# Designing a minibinder for a Bacteroidales HU family DNA-binding protein

Our target was an HU family DNA-binding protein from Bacteroidales.

Target sequence: MEYKEFLELLQKRVGKDKRSTERLSSCVVKTLKEQCADMNTVSVKGFGNFEPKKKLEREIFNPATGSKMLVPPKIVLTFKPSTSIKNQLKGIKPNE

Starting minibinder: MSIFSKISAKKLEKALKIFNAIMELLAEMILKAAEENGEDDEVDIYDFLQEIEAAASKSDEEEDEEDEEEIAAMQEVQKKFIKVS

Here is the predicted structure of the unmutated complex.
Amino acid sequence: MEYKEFLELLQKRVGKDKRSTERLSSCVVKTLKEQCADMNTVSVKGFGNFEPKKKLEREIFNPATGSKMLVPPKIVLTFKPSTSIKNQLKGIKPNE
Amino acid sequence: MSIFSKISAKKLEKALKIFNAIMELLAEMILKAAEENGEDDEVDIYDFLQEIEAAASKSDEEEDEEDEEEIAAMQEVQKKFIKVS
């Protein structure tokens, strides 16, 4: 996923001032980032939830050398779409 | 909250339209990336969000009163549609 493609497609959908589109999209993205950095779930009415997830420190063995390597902890952000937006975007009927 | 009573209805309507377009496009791109990776609905998007924010902030050297009102309008839309828990 590339931000340049995102911004181009967004401007095409809005069909308005590129500057306003970029500035306002930054405003929304900043909110998502700030809340997720605080480990808060961001629920967007009609679209879904952005859920932060903490990945813990892990050990990974390098079998070639026999040494241990540590993967540092990090926060990742996941998106859980609502059923309605999933169906709308894919054109798929709801199923079990 | 009755914060910015100076925000025009026209500015709020514009902000709402852009907010919806942002959410729809984000959902489309995230779902597509999740499908291509063969993973469930979980996609690590934090770095992507950082890139969007950085690129957009590069073009803020000429701010005016209209830009400030548009930002305030988007903040009001976010308060209405975004819940933090």

Every structure and binding effect here was a model prediction, and experiments might tell a different story.

## I30V, D67W and I82H

The predicted verdict on these replacements was essentially unchanged binding, so the starting sequence remained our working design. In the binder's fourth helix, Trp67 still lay against the target's Arg23 but gave up aspartate's salt bridge. Val30, in the second helix, kept the target's Phe79 and traded Phe50 for Pro81. On the binder's terminal strand, His82 lost isoleucine's contact with the target's Val42 but made a backbone hydrogen bond to Ser43.

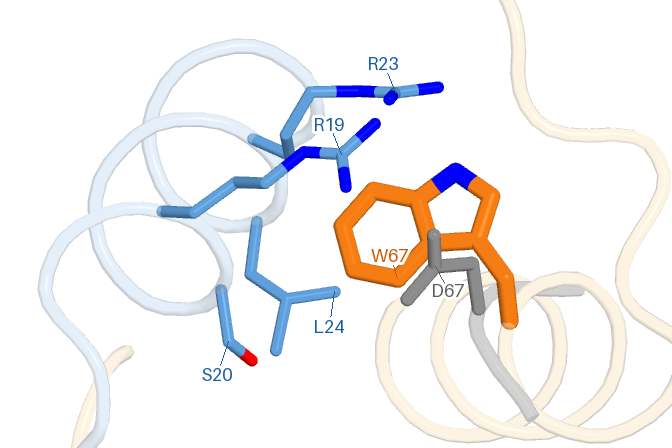
D67W near the target's Arg19, Ser20, Arg23 and Leu24, with the old side chain gray, the new one orange and target residues blue. Throughout, dashed lines are the polar contacts of just the one model drawn; the discussion ignores those that don't recur across predictions.

## F19I, F48S and E53L

This candidate likely disfavored complex formation, by a wide margin, and was dropped. The binder's Phe19 had reached the target's Val28 and Val44, whereas isoleucine only grazed Val28. In the third helix, Phe48 had covered the target's Met1, Glu2, Tyr3 and Phe6, and serine held none of them. Leu53 gained neighbors but lost glutamate's salt bridge to the target's Lys33. Removing aromatic bulk plausibly cost the most, though nothing separated these replacements.

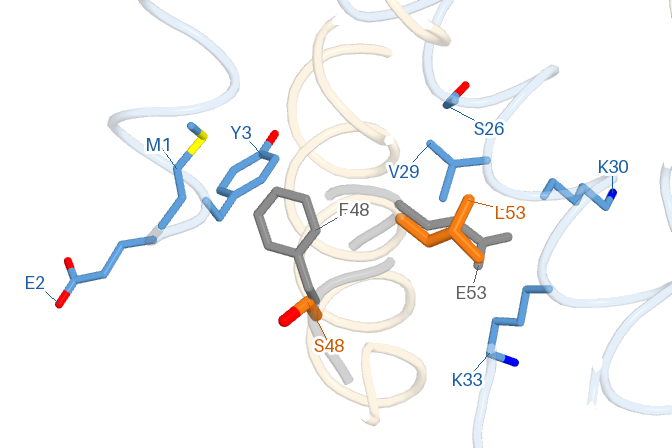
E53L and F48S with the target's Met1, Tyr3, Lys30 and Lys33.

## L26K, A27G and I30V

We flagged this candidate as probably far looser than the working design, and left it behind. It could not be placed reliably on the target, so we had only the old contacts to go on. The binder's Leu26 had rested on the target's Phe6, and Ala27 on Phe79. Since I30V had appeared harmless earlier, suspicion fell on a charged lysine entering an oily surface and a glycine loosening the second helix.

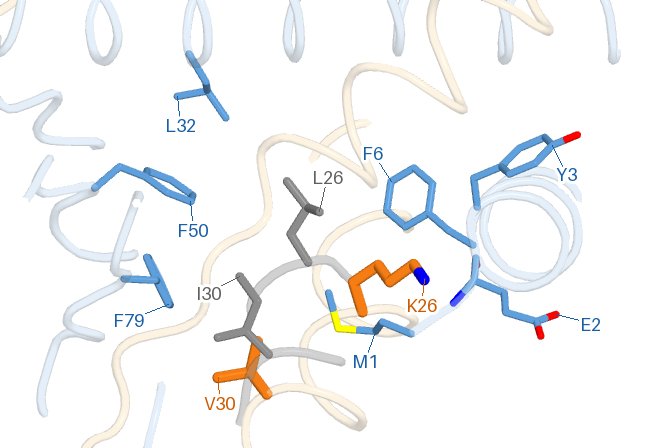
L26K and I30V, laid onto the earlier design's pose, near the target's Phe6, Phe50 and Phe79.

## A34M and I82F

Under these replacements, predicted binding was better, and the candidate became the working design. On the binder's strand, Ile82 had touched only the target's Val42, while phenylalanine also reached Thr31, Leu32 and Val44. Met34 merely brushed the target's Phe79, where alanine had made no lasting contact. A larger ring filling a mostly nonpolar hollow seemed the likelier explanation, although neither replacement was tested alone.

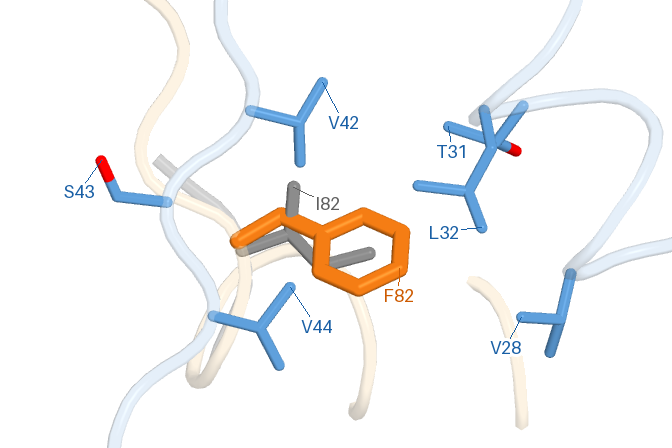
I82F among the target's Thr31, Leu32, Val42 and Val44.

## E53D and Q78T

Once these replacements were in, the binder was predicted to hold the target about as before, and we did not keep them. Its shorter Asp53 preserved the salt bridge to the target's Lys33 and added a hydrogen bond to Ser26. In the fourth helix, Thr78 stayed against the target's Thr31 but lost glutamine's hydrogen bond there and its contact with Val28. Gains and losses may have canceled.

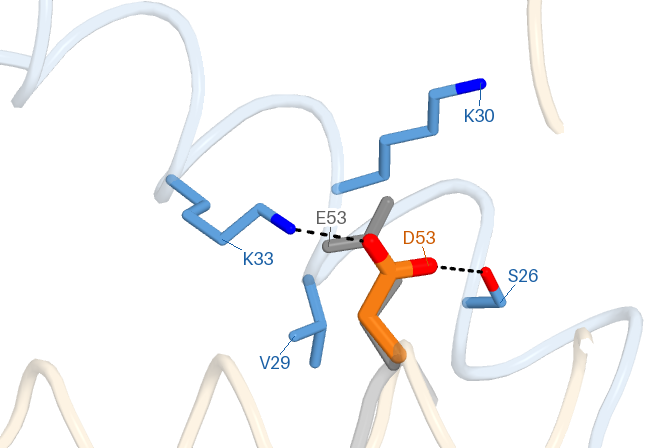
E53D beside the target's Ser26, Lys30 and Lys33.

## L49K and A56E

The computed verdict here was reduced binding, and the working design stood. Both replacements put charges into the binder's third helix. Leu49 had sat against the target's Val29, but lysine only skimmed the like-charged Lys33. Ala56 had nestled against the target's Glu22 and Ser26, while glutamate hardly reached Ser26 and Lys30. This face of the helix seemed poorly suited to long, charged side chains at these spots.

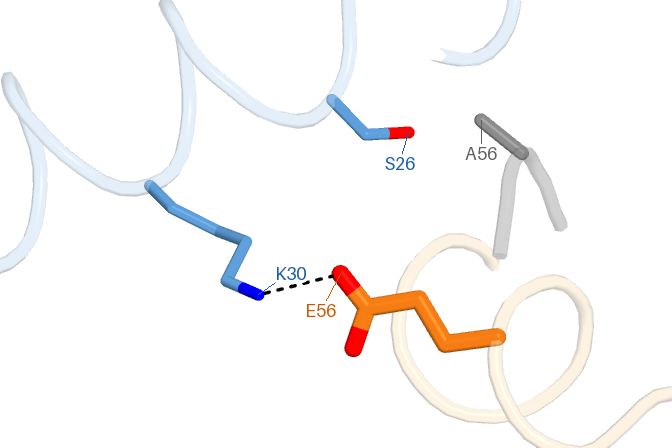
A56E near the target's Ser26 and Lys30, with the old binder laid onto the new pose.

## E28A, A33L and E42I

These replacements likely left complex formation unaffected, and none was kept. The binder's Ala28 retained the target's Leu89 but lost glutamate's salt bridge to Arg13, which the binder's Glu24 picked up. Leu33 lost alanine's contact with the target's Met1. In a binder loop, Ile42 exchanged salt bridges to the target's Lys53 and Lys55 for nonpolar contact with Val76 and Thr78. Those charge pairs looked replaceable.

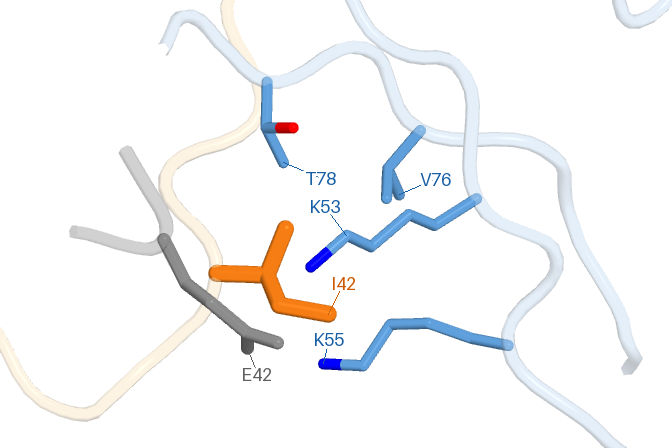
E42I with the target's Lys53, Lys55, Val76 and Thr78.

## S57E and S85N

We flagged this pair as probably indistinguishable from the working design, and moved on without it. The binder's Ser57 had only brushed the target's Ser26, so little was lost when glutamate made no stable contact. At the binder's tip, Asn85 kept serine's hydrogen bond to the target's Thr41. That bond ran between backbones, which presumably made the side chain unimportant.

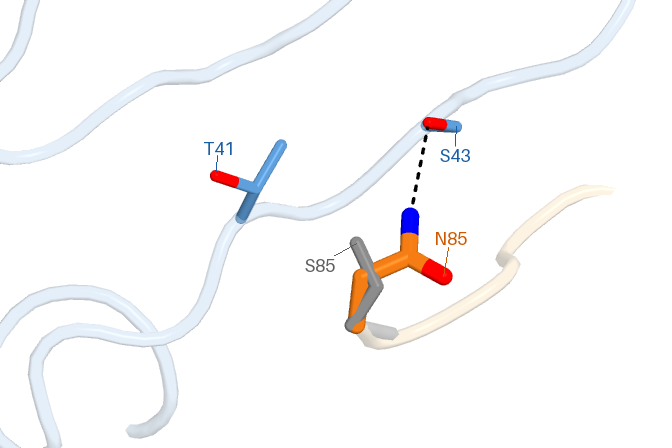
S85N beside the target's Thr41 and Ser43.

## E62A, E63R and E70D

With these replacements, modelled binding was about the same, so the working design stayed. In the binder's acidic loop, Ala62 lost a backbone hydrogen bond to the target's Arg19, and Arg63 turned a salt bridge with Arg23 into a meeting of like charges. The binder's Asp70 kept glutamate's hydrogen bond to the target's Ser20. Why the charge reversal went unpunished was unclear, though a flexible loop might absorb it.

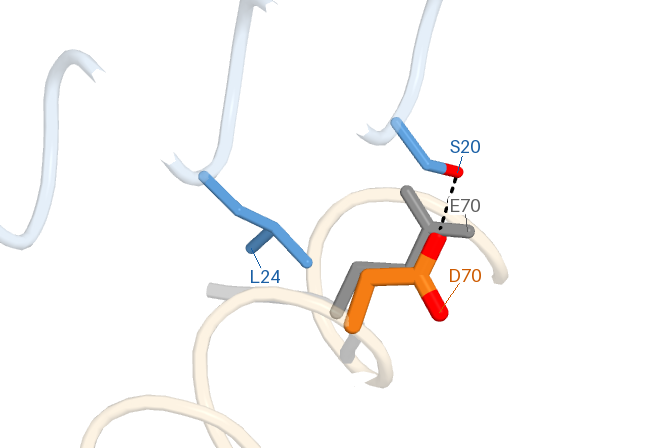
E70D near the target's Ser20 and Leu24.

## A21R and I52V

Carrying this pair, the binder was expected to bind much as before, and we set it aside. Its Arg21 leaned on the target's Val14, which alanine had scarcely reached. In the third helix, Val52 preserved isoleucine's contacts with the target's Tyr3 and Phe6 and also met Val29. A smaller branched side chain apparently served this patch adequately.

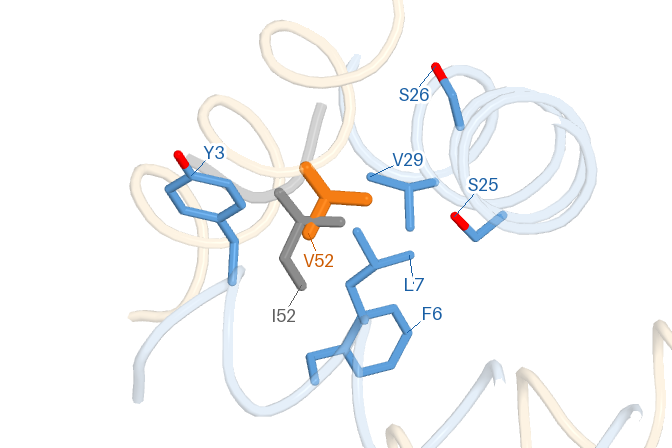
I52V among the target's Tyr3, Phe6 and Val29.

## E61D, E63L and S85K

The predicted verdict was unchanged binding, and these replacements were not retained. The binder's Asp61, like the glutamate before it, stayed at the fringe of the target's Arg19. Leu63 lay along the target's Arg23 without the former salt bridge, again suggesting that this charge pair was optional. The binder's Lys85 maintained the backbone bond to the target's Thr41.

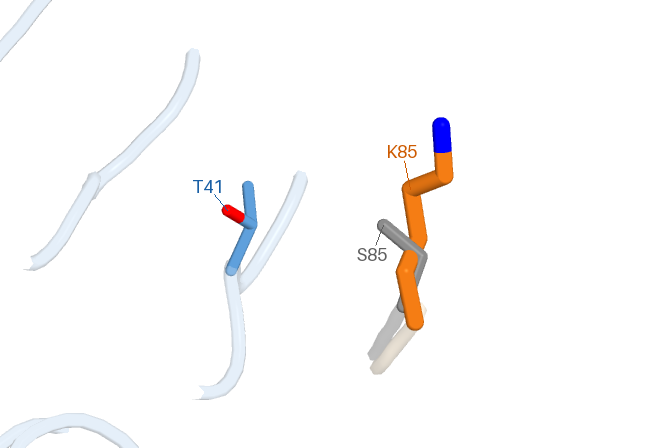
S85K next to the target's Thr41.

## M29Y and A56R

This pair likely disfavored complex formation, and we discarded it. In the binder's second helix, Met29 had touched the target's Met1 and Phe6, but tyrosine kept only Met1. The binder's Arg56 retained the target's Ser26 and shifted from Glu22 to the positively charged Arg23. Long side chains of either charge at position 56 had now accompanied predicted weakening, hinting at limited room, although each came with another plausible culprit.

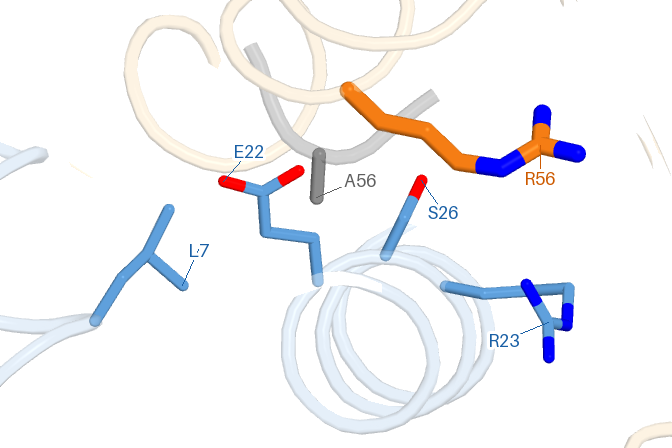
A56R near the target's Glu22, Arg23 and Ser26.

## F81L and K83I

We flagged this candidate as probably level with the working design, which stayed in place. Just before the binder's strand, Leu81 lost the backbone hydrogen bond that phenylalanine had made with the target's Lys45. Ile83 kept lysine's backbone bond to the target's Ser43 and also rested against that residue. The remaining strand pairing may have been enough.

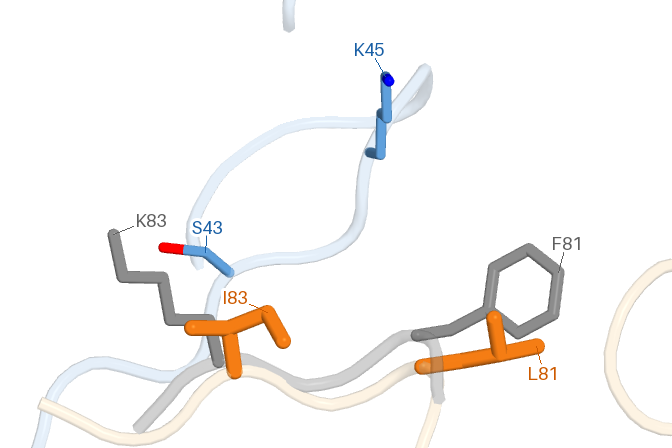
K83I and F81L with the target's Ser43 and Lys45.

## L31M, D67E and E68A

Under these replacements, computed binding was better, giving us a new working design. The binder's Leu31 had touched the target's Pro81, and the longer, more flexible methionine also reached Lys86 and Leu89. In the fourth helix, Glu67 kept aspartate's salt bridge to the target's Arg19 but let go of Arg23, while position 68 stayed clear of the target. Methionine's wider reach was a plausible cause, but the binder's Glu70 also gained a salt bridge to the target's Lys16, and credit remained shared.

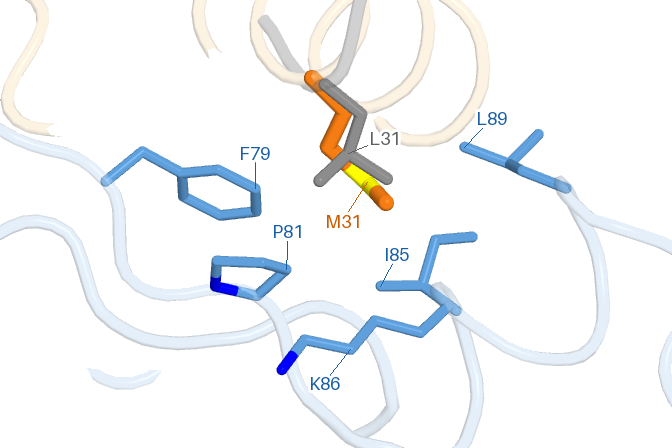
L31M among the target's Pro81, Lys86 and Leu89.

## E28L and A56G

Once these replacements were made, the binder was predicted to grip the target more tightly, and we carried both forward. Its Leu28 surrendered glutamate's salt bridge to the target's Arg13, kept Leu89, and added Ile92 and Pro94. The binder's Met29 and Lys32 met that proline too. Alanine at position 28 had brought no gain in an earlier candidate, so nonpolar reach toward the target's tail probably mattered more than removing the charge. Gly56 only skimmed the target, but may have helped by letting the binder's Glu53 form a backbone hydrogen bond with the target's Ser26.

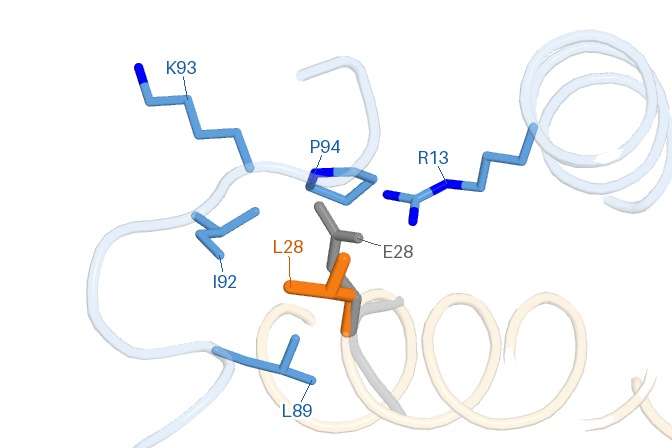
E28L with the target's Arg13, Leu89, Ile92 and Pro94.

## Y46W and S85N

The modelled verdict on this pair was unchanged binding, so neither was adopted. Early in the binder's third helix, Trp46 kept tyrosine's contact with the target's Lys33 and exchanged Cys36 for Leu77. The binder's Asn85 added a hydrogen bond to the target's Ser43 alongside its backbone bond to Thr41. Neither the bigger ring nor the extra polar bond seemed to buy anything.

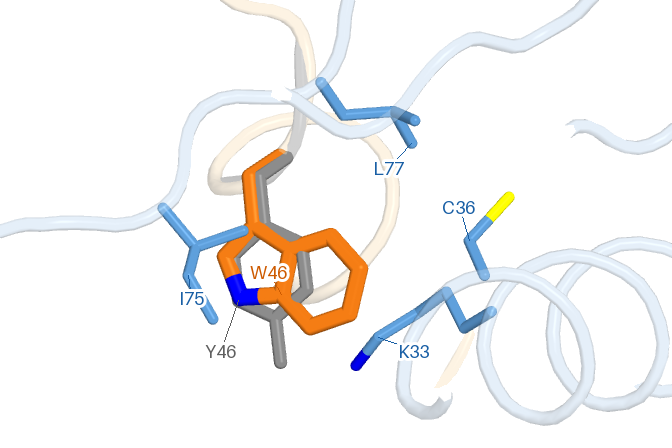
Y46W near the target's Lys33, Cys36 and Leu77.

## E53D, E63L and Q78T

These familiar replacements, now combined, likely left complex formation unaffected, and we passed on them. The binder's Asp53 again kept the salt bridge to the target's Lys33 and added a hydrogen bond to Ser26. Leu63 traded its salt bridge with the target's Arg23 for simple contact, and Thr78 lost glutamine's hydrogen bond to the target's Thr31. These polar details again seemed negotiable.

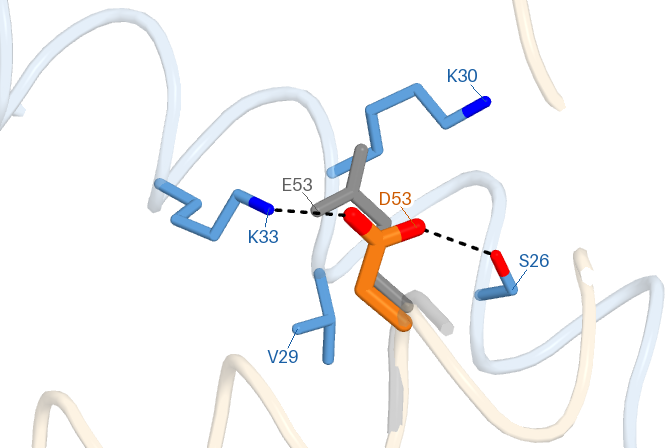
E53D with the target's Ser26, Val29, Lys30 and Lys33.

## A27S and V43E

We flagged this candidate as probably no different from the working design, and did not take it up. The binder's Ser27 sat against the target's Phe79 as alanine had, suggesting room for a small hydroxyl group. Loop position 43 only grazed the target with either valine or glutamate, which may explain why a charge was tolerated there.

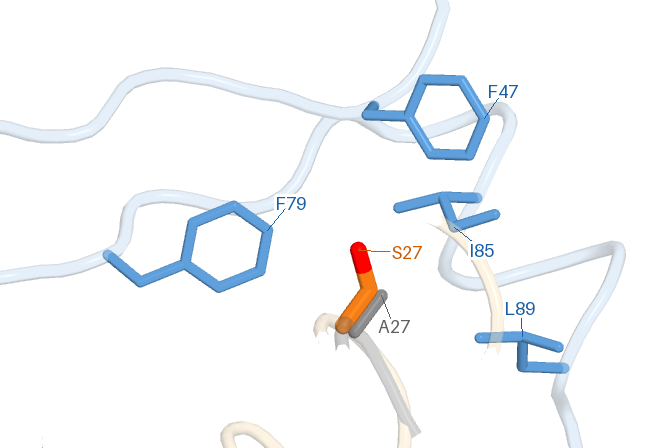
A27S beside the target's Phe47, Phe79, Ile85 and Leu89.

## Y46V, E51L and I52L

Under these third-helix replacements, predicted binding was worse, and they were dropped. The binder's Val46 lost tyrosine's hold on the target's Lys33 and only brushed Cys36. Leu51 touched the target's Tyr3 as glutamate had, while Leu52 kept Tyr3, Phe6 and Val29 and swapped Ser25 for Leu7. Since tryptophan had been tolerated at position 46, losing the ring was a reasonable suspect. But the binder's Met29 also lost the target's Glu5, Phe6 and Pro94, so a wider shift may have contributed.

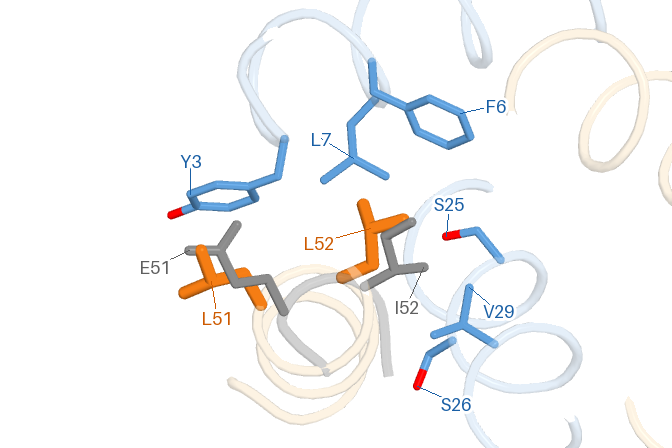
I52L and E51L near the target's Tyr3, Phe6, Leu7 and Val29.

## The design with E28L, L31M, A34M, A56G, D67E, E68A and I82F

The best design carried these seven replacements. It was predicted to bind far better than the starting minibinder, with a confidently modelled interface.

Final minibinder: MSIFSKISAKKLEKALKIFNAIMELLALMIMKAMEENGEDDEVDIYDFLQEIEAAGSKSDEEEDEEEAEEIAAMQEVQKKFFKVS

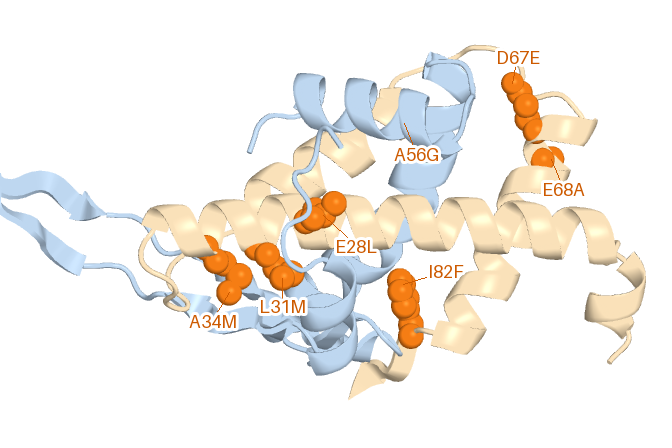
The whole final complex, with the target pale blue, the binder pale orange and side chains that differ from the start as orange spheres.

## What this target wanted from a binder

The predictions favored a broad nonpolar interface. The binder's second helix supplied much of it, with Ile18, Phe19, Ile22, Met23, Leu25 and Leu26 covering target residues such as Phe6, Leu10, Val28 and Phe47. Further along, long nonpolar side chains at positions 28 and 31 reached the target's Pro81, Leu89, Ile92 and Pro94, while alanine or serine at 27 fitted against Phe79.

In the binder's third helix, the favored pattern was aromatic rings at 46 and 48, aliphatic side chains at 49 and 52, an acid at 53 facing the target's Lys33, and something very small at 56. The binder's strand paired through its backbone with the target's Thr41 and Ser43, leaving side chains at 83 and 85 fairly free, while phenylalanine at 82 filled the neighboring hollow. Individual salt bridges from the binder's loops appeared expendable.

As for what to avoid, the predictions went against candidates that stripped rings from binder positions 19, 46 or 48, put lysine at 26 or 49, placed glycine at 27 or tyrosine at 29, or set a long charged residue at 56. Because replacements always came in groups, each of these position-by-position preferences remained an inference.